A binder for this putative quinol monooxygenase from Pseudomonadota faces a mixed surface. Helices, a strand and a loop present aromatic rings, positive charges and backbone groups. How can a minibinder cover the greasy parts while satisfying the polar ones? Every structure and outcome here is computed, and none is measured.

Target: MIKMTLSALALGLAGVGVTTIPAAAQTPAPTYRQLDAGEHALVVRFTVLPEQRENFLRVMKARIADSRTHPAVVDFRILATADPLVFQGFESFTSRAAFQEFARTPQSHAFLTEMKSILARYLEVSFLTPLP

Starting binder: MDDVFSELSPDQLAAVLSALGLSSTSDFTPRQERRLRRMVNTLRAMYGDDWADYIVDQVELVKRPD

Predicted starting complex, target first:
Amino acid sequence: MIKMTLSALALGLAGVGVTTIPAAAQTPAPTYRQLDAGEHALVVRFTVLPEQRENFLRVMKARIADSRTHPAVVDFRILATADPLVFQGFESFTSRAAFQEFARTPQSHAFLTEMKSILARYLEVSFLTPLP
Amino acid sequence: MDDVFSELSPDQLAAVLSALGLSSTSDFTPRQERRLRRMVNTLRAMYGDDWADYIVDQVELVKRPD
């Protein structure tokens, strides 16, 4: 059913066989961009206590959902690693000032308060700037 | 550098030591000092000059085993 092999095509050149993939079978190619000058980023490692792993996942899913509502946030990606107790984040913001505004929200304070009982050690953060 | 303690008020330093169950700044291990410096650098980036207002809540994490 996916197939539509119309002449949408390639057209123009009479007699040239063109095989097109039906649009329903394709997804758009993903897009990405580099960060712009002035944007601010960080990588962070979360190391969790073994008994707190499920709590981390629950709290982190809520944090990710919250991050989608804040205009300062460009990227907020939290990823698992081969170690089941270690997670890596890449976060980026429209500016350093926007990052500080995000950090001062009540939701950010609540998140850090919850992390106090979840983490085996404080956040390990490296701050990053766009390539020159 | 170990300038962190000089930037805390006496009340903030006392609260940090109390939260850790320590009597003086000399009771920190080198590992705890490195962890504290990393925490302070993060708090400065997040909060600017207000960073010290946020340290007492989180500081016990510097004592946890690795």

The binder's third and fourth helices and its tail face the site. Swaps are always in the binder, and residues numbered above 66 belong to the target. The starting design is the first running best.

## Mutant 1

Problem: Does predicted binding rise after Thr42 to Met and Gln58 to Ser?

Solution: No, it falls sharply, and no reliable pose emerges. Both original residues rest on the target's Tyr122. Lengthening one and shortening the other may spoil that fit.

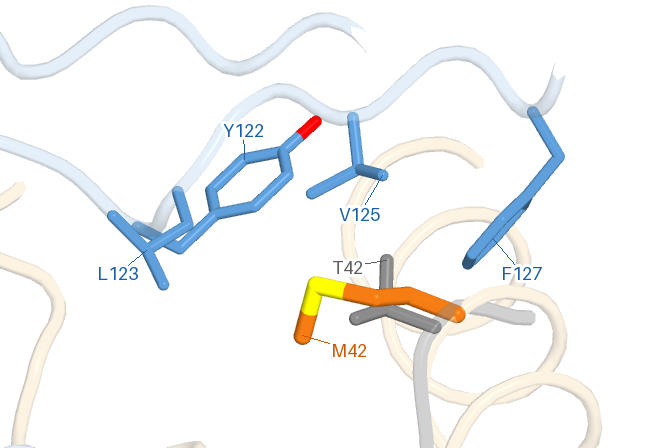
Thr42 to Met near Tyr122 and Val125, with the old side chain gray, the new one orange and target residues blue. Here and below, any dashes link polar atoms that lie close in one sampled model; the text counts only contacts that most of the models share.

## Mutant 2

Problem: Would Arg38 to Trp, Tyr54 to His, Leu61 to Ala and Arg64 to Pro be expected to raise or lower binding?

Solution: Lower it greatly, with the pose left uncertain. Originally Tyr54 meets the target's His109, Leu61 meets Tyr122, and Arg64 hydrogen-bonds to the backbone of Lys116 and Leu119. Proline cannot donate such bonds, though no swap is isolated.

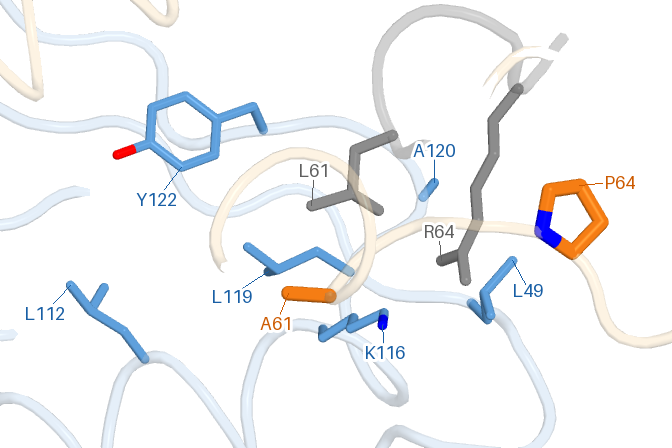
Leu61 to Ala and Arg64 to Pro, overlaid on the earlier pose near target Lys116, Leu119 and Tyr122.

## Mutant 3

Problem: How should Arg38 to Gln with Glu60 to Lys rank in predicted binding?

Solution: Far below the running best, without a dependable pose. The originals only graze the target's Glu124 and Lys116, respectively. Lys60 might repel Lys116, but such faint contacts explain little.

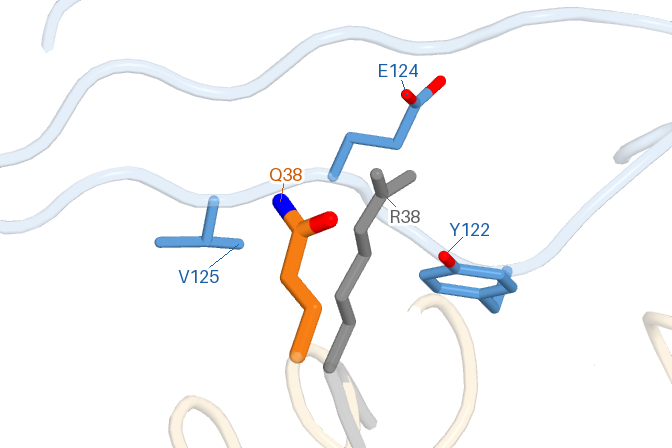
Arg38 to Gln near target Tyr122, Glu124 and Val125.

## Mutant 4

Problem: Determine whether modelled binding rises after Leu22 to Arg and Met46 to Phe.

Solution: No, it drops steeply, and the placement is unreliable. Leu22 has no lasting target contact, while Met46 lies against Phe99 and Ala103. A rigid ring may fit there less well than a flexible chain.

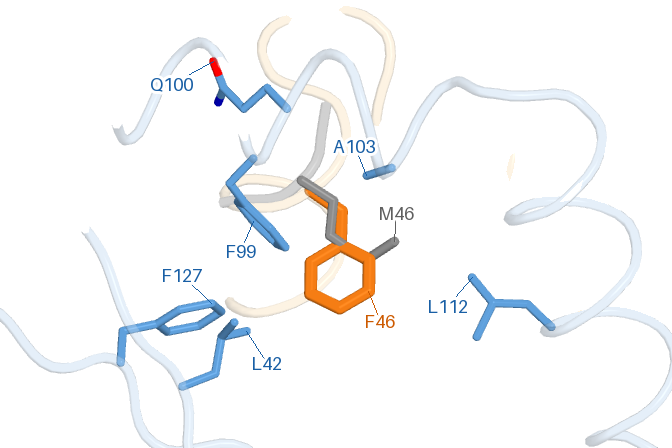
Met46 to Phe near target Phe99, Ala103 and Leu112.

## Mutant 5

Problem: Are Tyr54 to Ile and Glu60 to Ser expected to raise or lower binding?

Solution: Lower it by a wide margin, leaving no credible pose. The swaps remove a ring beside the target's His109 and an acid near Lys116. Either could matter.

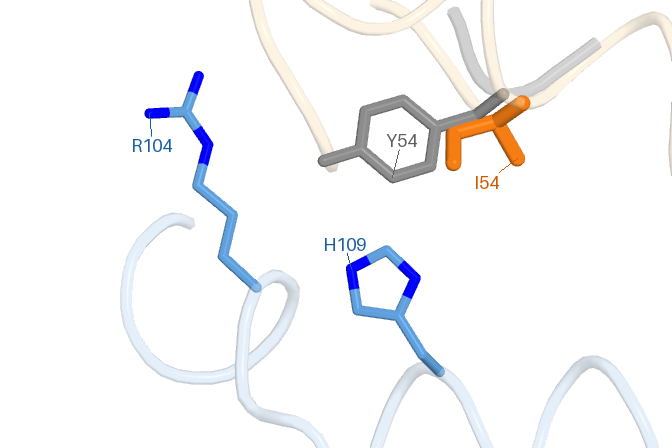
Tyr54 to Ile near target Arg104 and His109.

## Mutant 6

Problem: Where does Leu43 to Met with Gln58 to Ser rank in predicted binding?

Solution: Far below the running best, with an uncertain pose. Leu43 merely brushes the target's Tyr122, whereas Gln58 leans on it. Ser58 appears in two poor mutants, suggesting it is too short, though it is never tested alone.

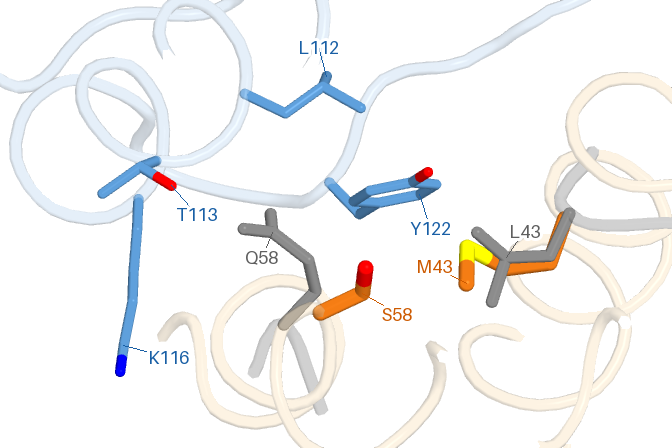
Gln58 to Ser and Leu43 to Met, overlaid on the earlier pose near target Lys116 and Tyr122.

## Mutant 7

Problem: Does computed binding rise after Arg38 to Asn and Leu61 to Tyr?

Solution: Yes, it rises, and both swaps carry forward. Leu61 touched only the target's Tyr122. Tyr61 also lies against Lys116 and Arg121 and hydrogen-bonds to the backbone of Met115 and Lys116. A ring with a polar tip plausibly suits this loop edge. Asn38 makes no steady contact, while binder Arg64 leaves Ala120 and Asp66 loses its salt bridge to Arg121.

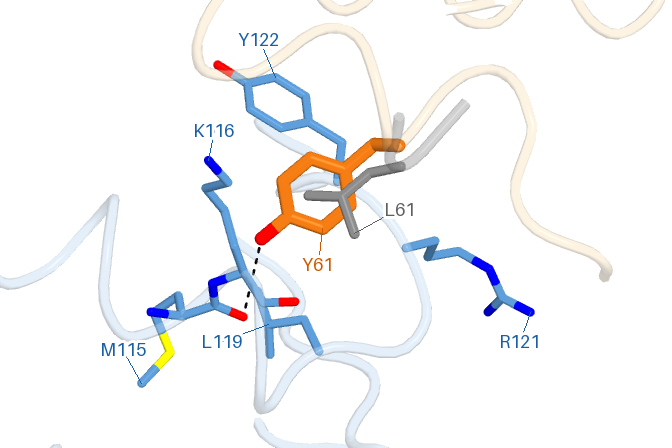
Leu61 to Tyr near target Met115, Lys116, Arg121 and Tyr122.

## Mutant 8

Problem: Would Leu43 to Phe, Ala45 to Val, Gly48 to Asn and Arg64 to Trp be expected to raise or lower binding?

Solution: Lower it severely, and the pose becomes doubtful. Ala45 and Gly48 sit by the target's Gln100, where added bulk may crowd. The arginine that bonds to the target's backbone is also gone.

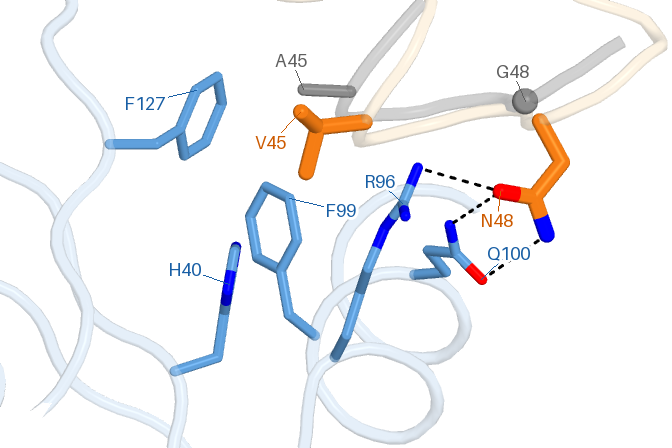
Ala45 to Val and Gly48 to Asn near target Gln100 and Phe127.

## Mutant 9

Problem: How does Met46 to Phe with Tyr61 to Met rank in modelled binding?

Solution: Far below the running best. Phe46 keeps the target's Phe99 but trades Ala103 for Phe127. Met61 packs broadly yet loses tyrosine's hydrogen bonds. Greasy contact apparently cannot compensate, although the two swaps are confounded.

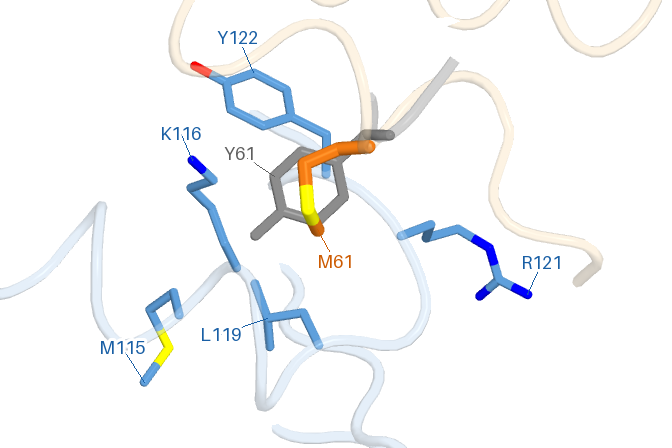
Tyr61 to Met near target Lys116, Leu119 and Tyr122.

## Mutant 10

Problem: Determine whether predicted binding rises after Ala45 to Gly and Tyr61 to Ala.

Solution: No, it falls heavily, despite new contacts elsewhere. Gly45 retains the backbone bond to the target's Gln100 but leaves Phe127. Ala61 reaches only Tyr122, so the lost ring and hydroxyl are the likelier cause.

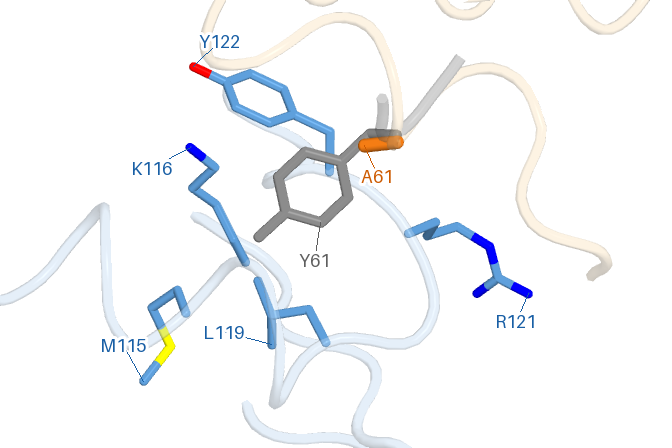
Tyr61 to Ala near target Met115, Lys116 and Tyr122.

## Mutant 11

Problem: Are Leu43 to Met, Tyr47 to Pro, Asp50 to Ala and Asp66 to His predicted to raise or lower binding?

Solution: Lower it drastically, with no trustworthy pose. Tyr47 covers the target's Ala103 and Arg104, and Asp50 forms a salt bridge with Arg104. Both side chains disappear, and proline may distort the helix.

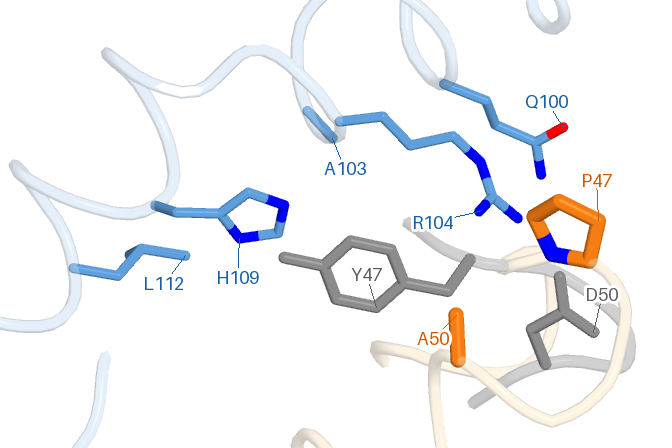
Tyr47 to Pro and Asp50 to Ala, overlaid on the earlier pose near target Ala103 and Arg104.

## Mutant 12

Problem: How should Met39 to Ile with Ala45 to Gly rank in predicted binding?

Solution: Above the running best, which it replaces. Ile39 stays on the target's Tyr122, and Gly45 again keeps Gln100 while leaving Phe127. Binder Asn38 gains a bond to Leu123's backbone, and Thr42 reaches Val125. Both gains also accompanied glycine in mutant 10, so removing the methyl may let the helix settle against the strand.

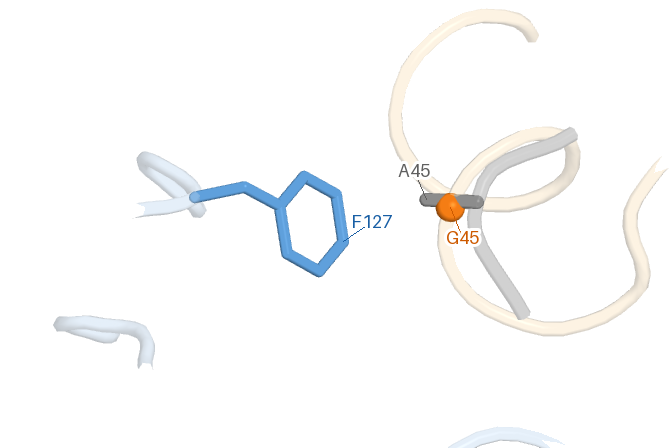
Ala45 to Gly near target Phe127.

## Mutant 13

Problem: Does modelled binding rise after Tyr54 to Phe and Asp57 to Asn?

Solution: No, it stays about flat, and neither swap is kept. Phe54 still meets the target's His109, and Asn57 preserves the backbone hydrogen bond with Lys116. The hydroxyl and charge seem dispensable here.

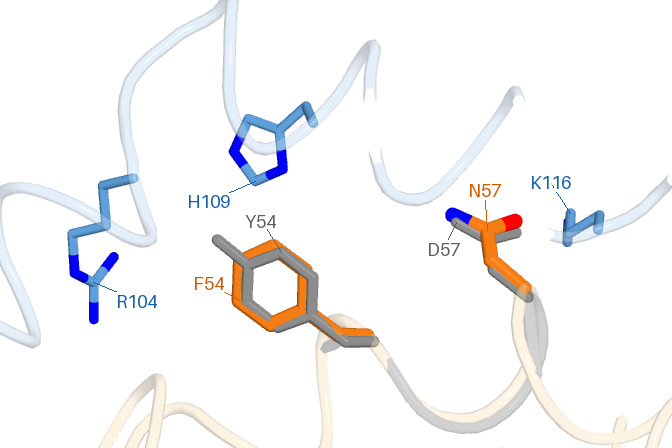
Tyr54 to Phe and Asp57 to Asn near target His109 and Lys116.

## Mutant 14

Problem: Would Ile39 to Leu and Leu43 to Ile be expected to raise or lower binding?

Solution: Lower it. Both positions keep their contacts with the target's Tyr122, but binder Met46 loses Ala103. Altered branching may shift the helix's packing.

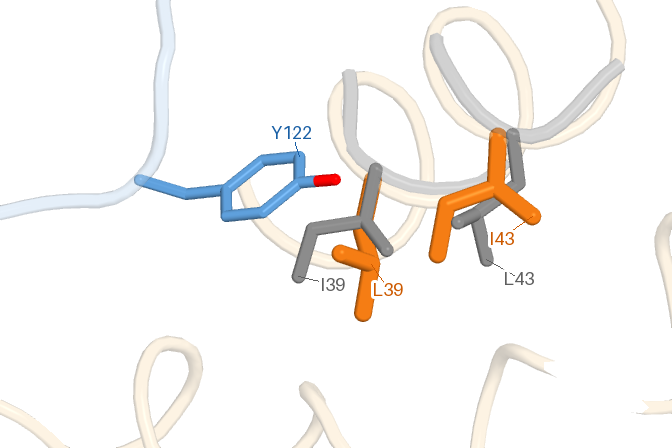
Ile39 to Leu and Leu43 to Ile near target Tyr122.

## Mutant 15

Problem: Where does Met46 to Asn with Arg64 to Ala rank in computed binding?

Solution: Far below the running best. Polar Asn46 abandons the target's hydrophobic Phe99, Ala103 and Leu112 for Phe127. Ala64 loses the backbone bonds to Lys116 and Leu119. Both losses probably cost something.

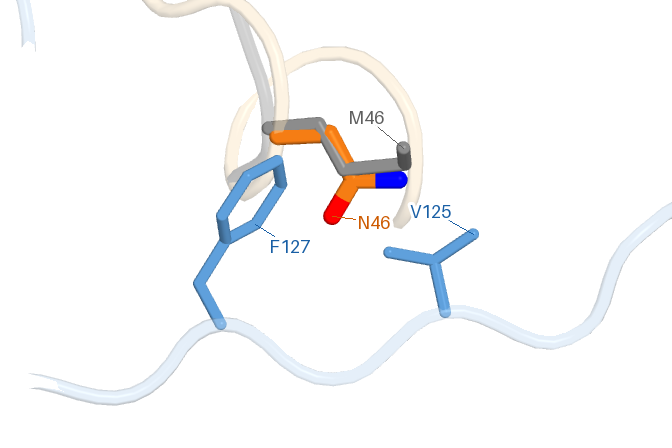
Met46 to Asn near target Val125 and Phe127, with the old binder overlaid on the new pose.

## Mutant 16

Problem: Does predicted binding rise after Tyr47 to Glu, Tyr54 to Phe, Tyr61 to Lys and Pro65 to Gly?

Solution: No, it plunges, and the pose is unresolved. Phe54 was tolerated earlier, so suspicion falls on the lost rings at 47 and 61. Lys61 would also bring positive charge toward the target's Lys116 and Arg121.

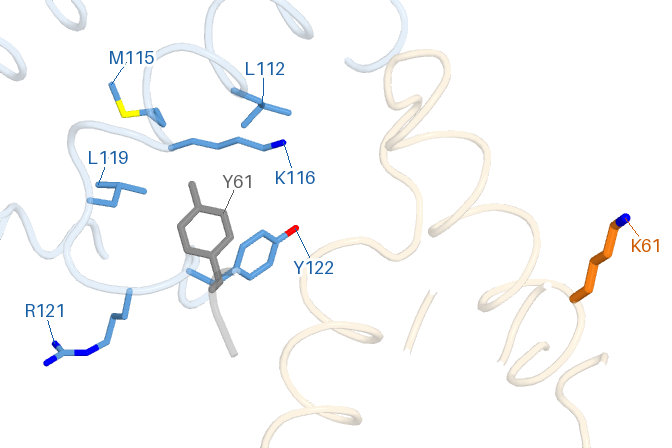
Tyr61 to Lys, overlaid on the earlier pose near target Lys116, Arg121 and Tyr122.

## Mutant 17

Problem: Are Ser6 to Asp, Glu7 to Gln, Ile39 to Met and Val62 to Leu expected to raise or lower binding?

Solution: Raise it, and all four carry forward. The restored Met39 rests on the target's Tyr122 as isoleucine did, and the others make no steady target contact. The contacts do not explain this gain.

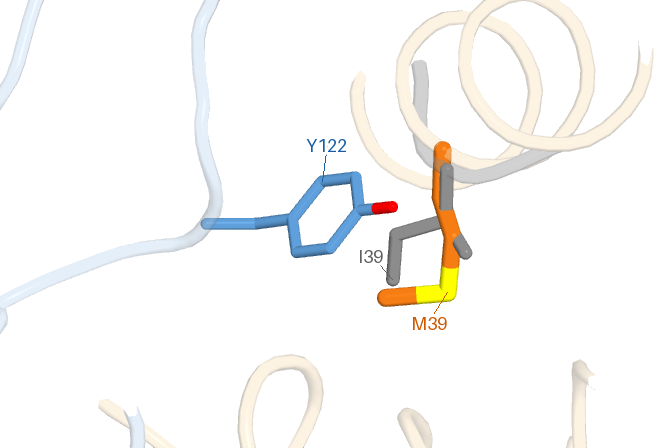
Ile39 to Met near target Tyr122.

## Mutant 18

Problem: How should Leu43 to Phe with Tyr54 to His rank in predicted binding?

Solution: Below the running best. Phe43 gains packing against the target's Tyr122, and binder Glu60 forms a salt bridge with Lys116. However, the smaller His54 only skims Arg104 and His109, and that lost packing may outweigh the gains.

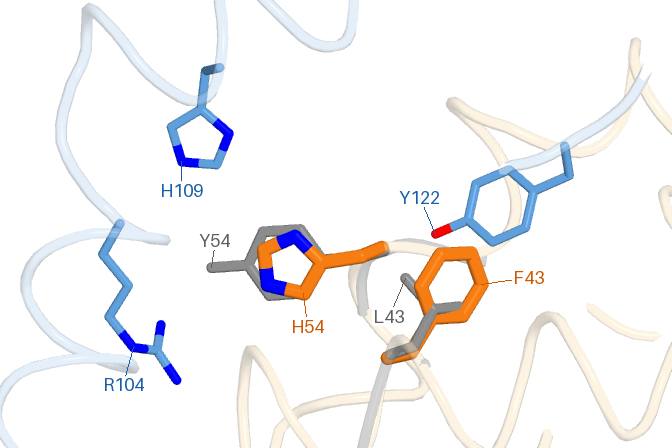
Tyr54 to His and Leu43 to Phe near target Arg104, His109 and Tyr122.

## Mutant 19

Problem: Determine whether computed binding rises after Thr42 to Trp and Met46 to Ser.

Solution: No, it falls. Trp42 extends its reach to the target's Phe99, Leu123 and Phe127, but Ser46 keeps only Phe99, losing Ala103 and Leu112. A broader footprint apparently does not make up for the missing methionine.

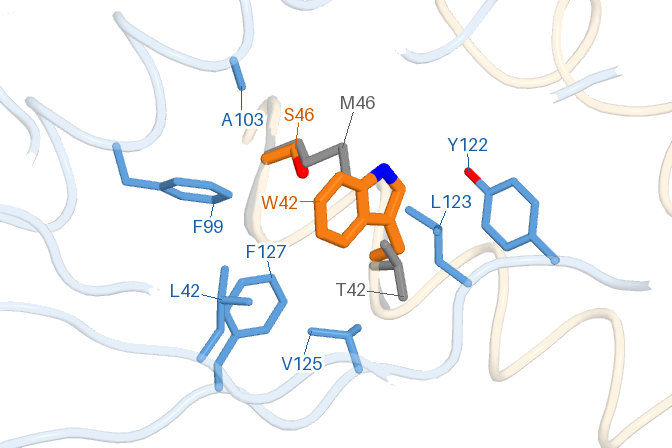
Thr42 to Trp and Met46 to Ser near target Phe99, Ala103, Tyr122 and Phe127.

## What the target wants

The best design overall is mutant 17, with a confidently modelled interface and predicted binding far above the start. It carries Asp6, Gln7, Asn38, Gly45, Tyr61 and Leu62.

Final binder: MDDVFDQLSPDQLAAVLSALGLSSTSDFTPRQERRLRNMVNTLRGMYGDDWADYIVDQVEYLKRPD

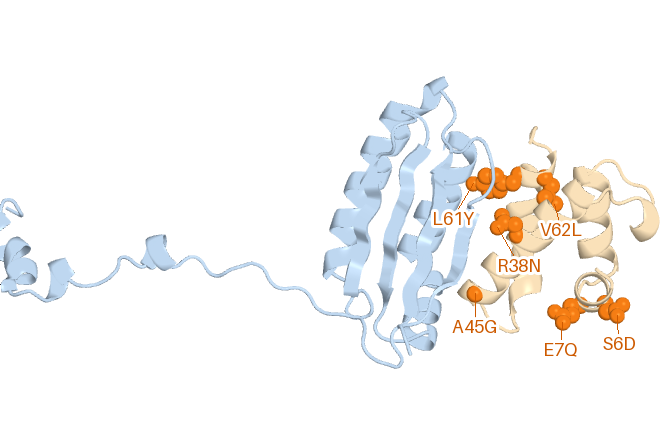
The final complex, with the target pale blue, the binder pale orange and side chains that differ from the start as orange spheres.

The predictions favor flexible, hydrophobic Met46 against the target's Phe99, Ala103 and Leu112, and Tyr61 for both packing and backbone hydrogen bonds near Lys116. Binder Met39, Thr42 and Gln58 surround the target's Tyr122, while tiny Gly45 bonds to Gln100 and Asn38 to Leu123.

They also favor Tyr47 and acidic Asp50 at the target's Arg104, a six-membered aromatic ring at binder position 54 against His109, and Arg64 reaching the backbone of Lys116 and Leu119.

They disfavor polar residues or phenylalanine at binder position 46, loss of tyrosine at 47 or 61, serine at 58, and replacement of Leu43 or Arg64. Because every mutant combines swaps, these preferences remain inferences.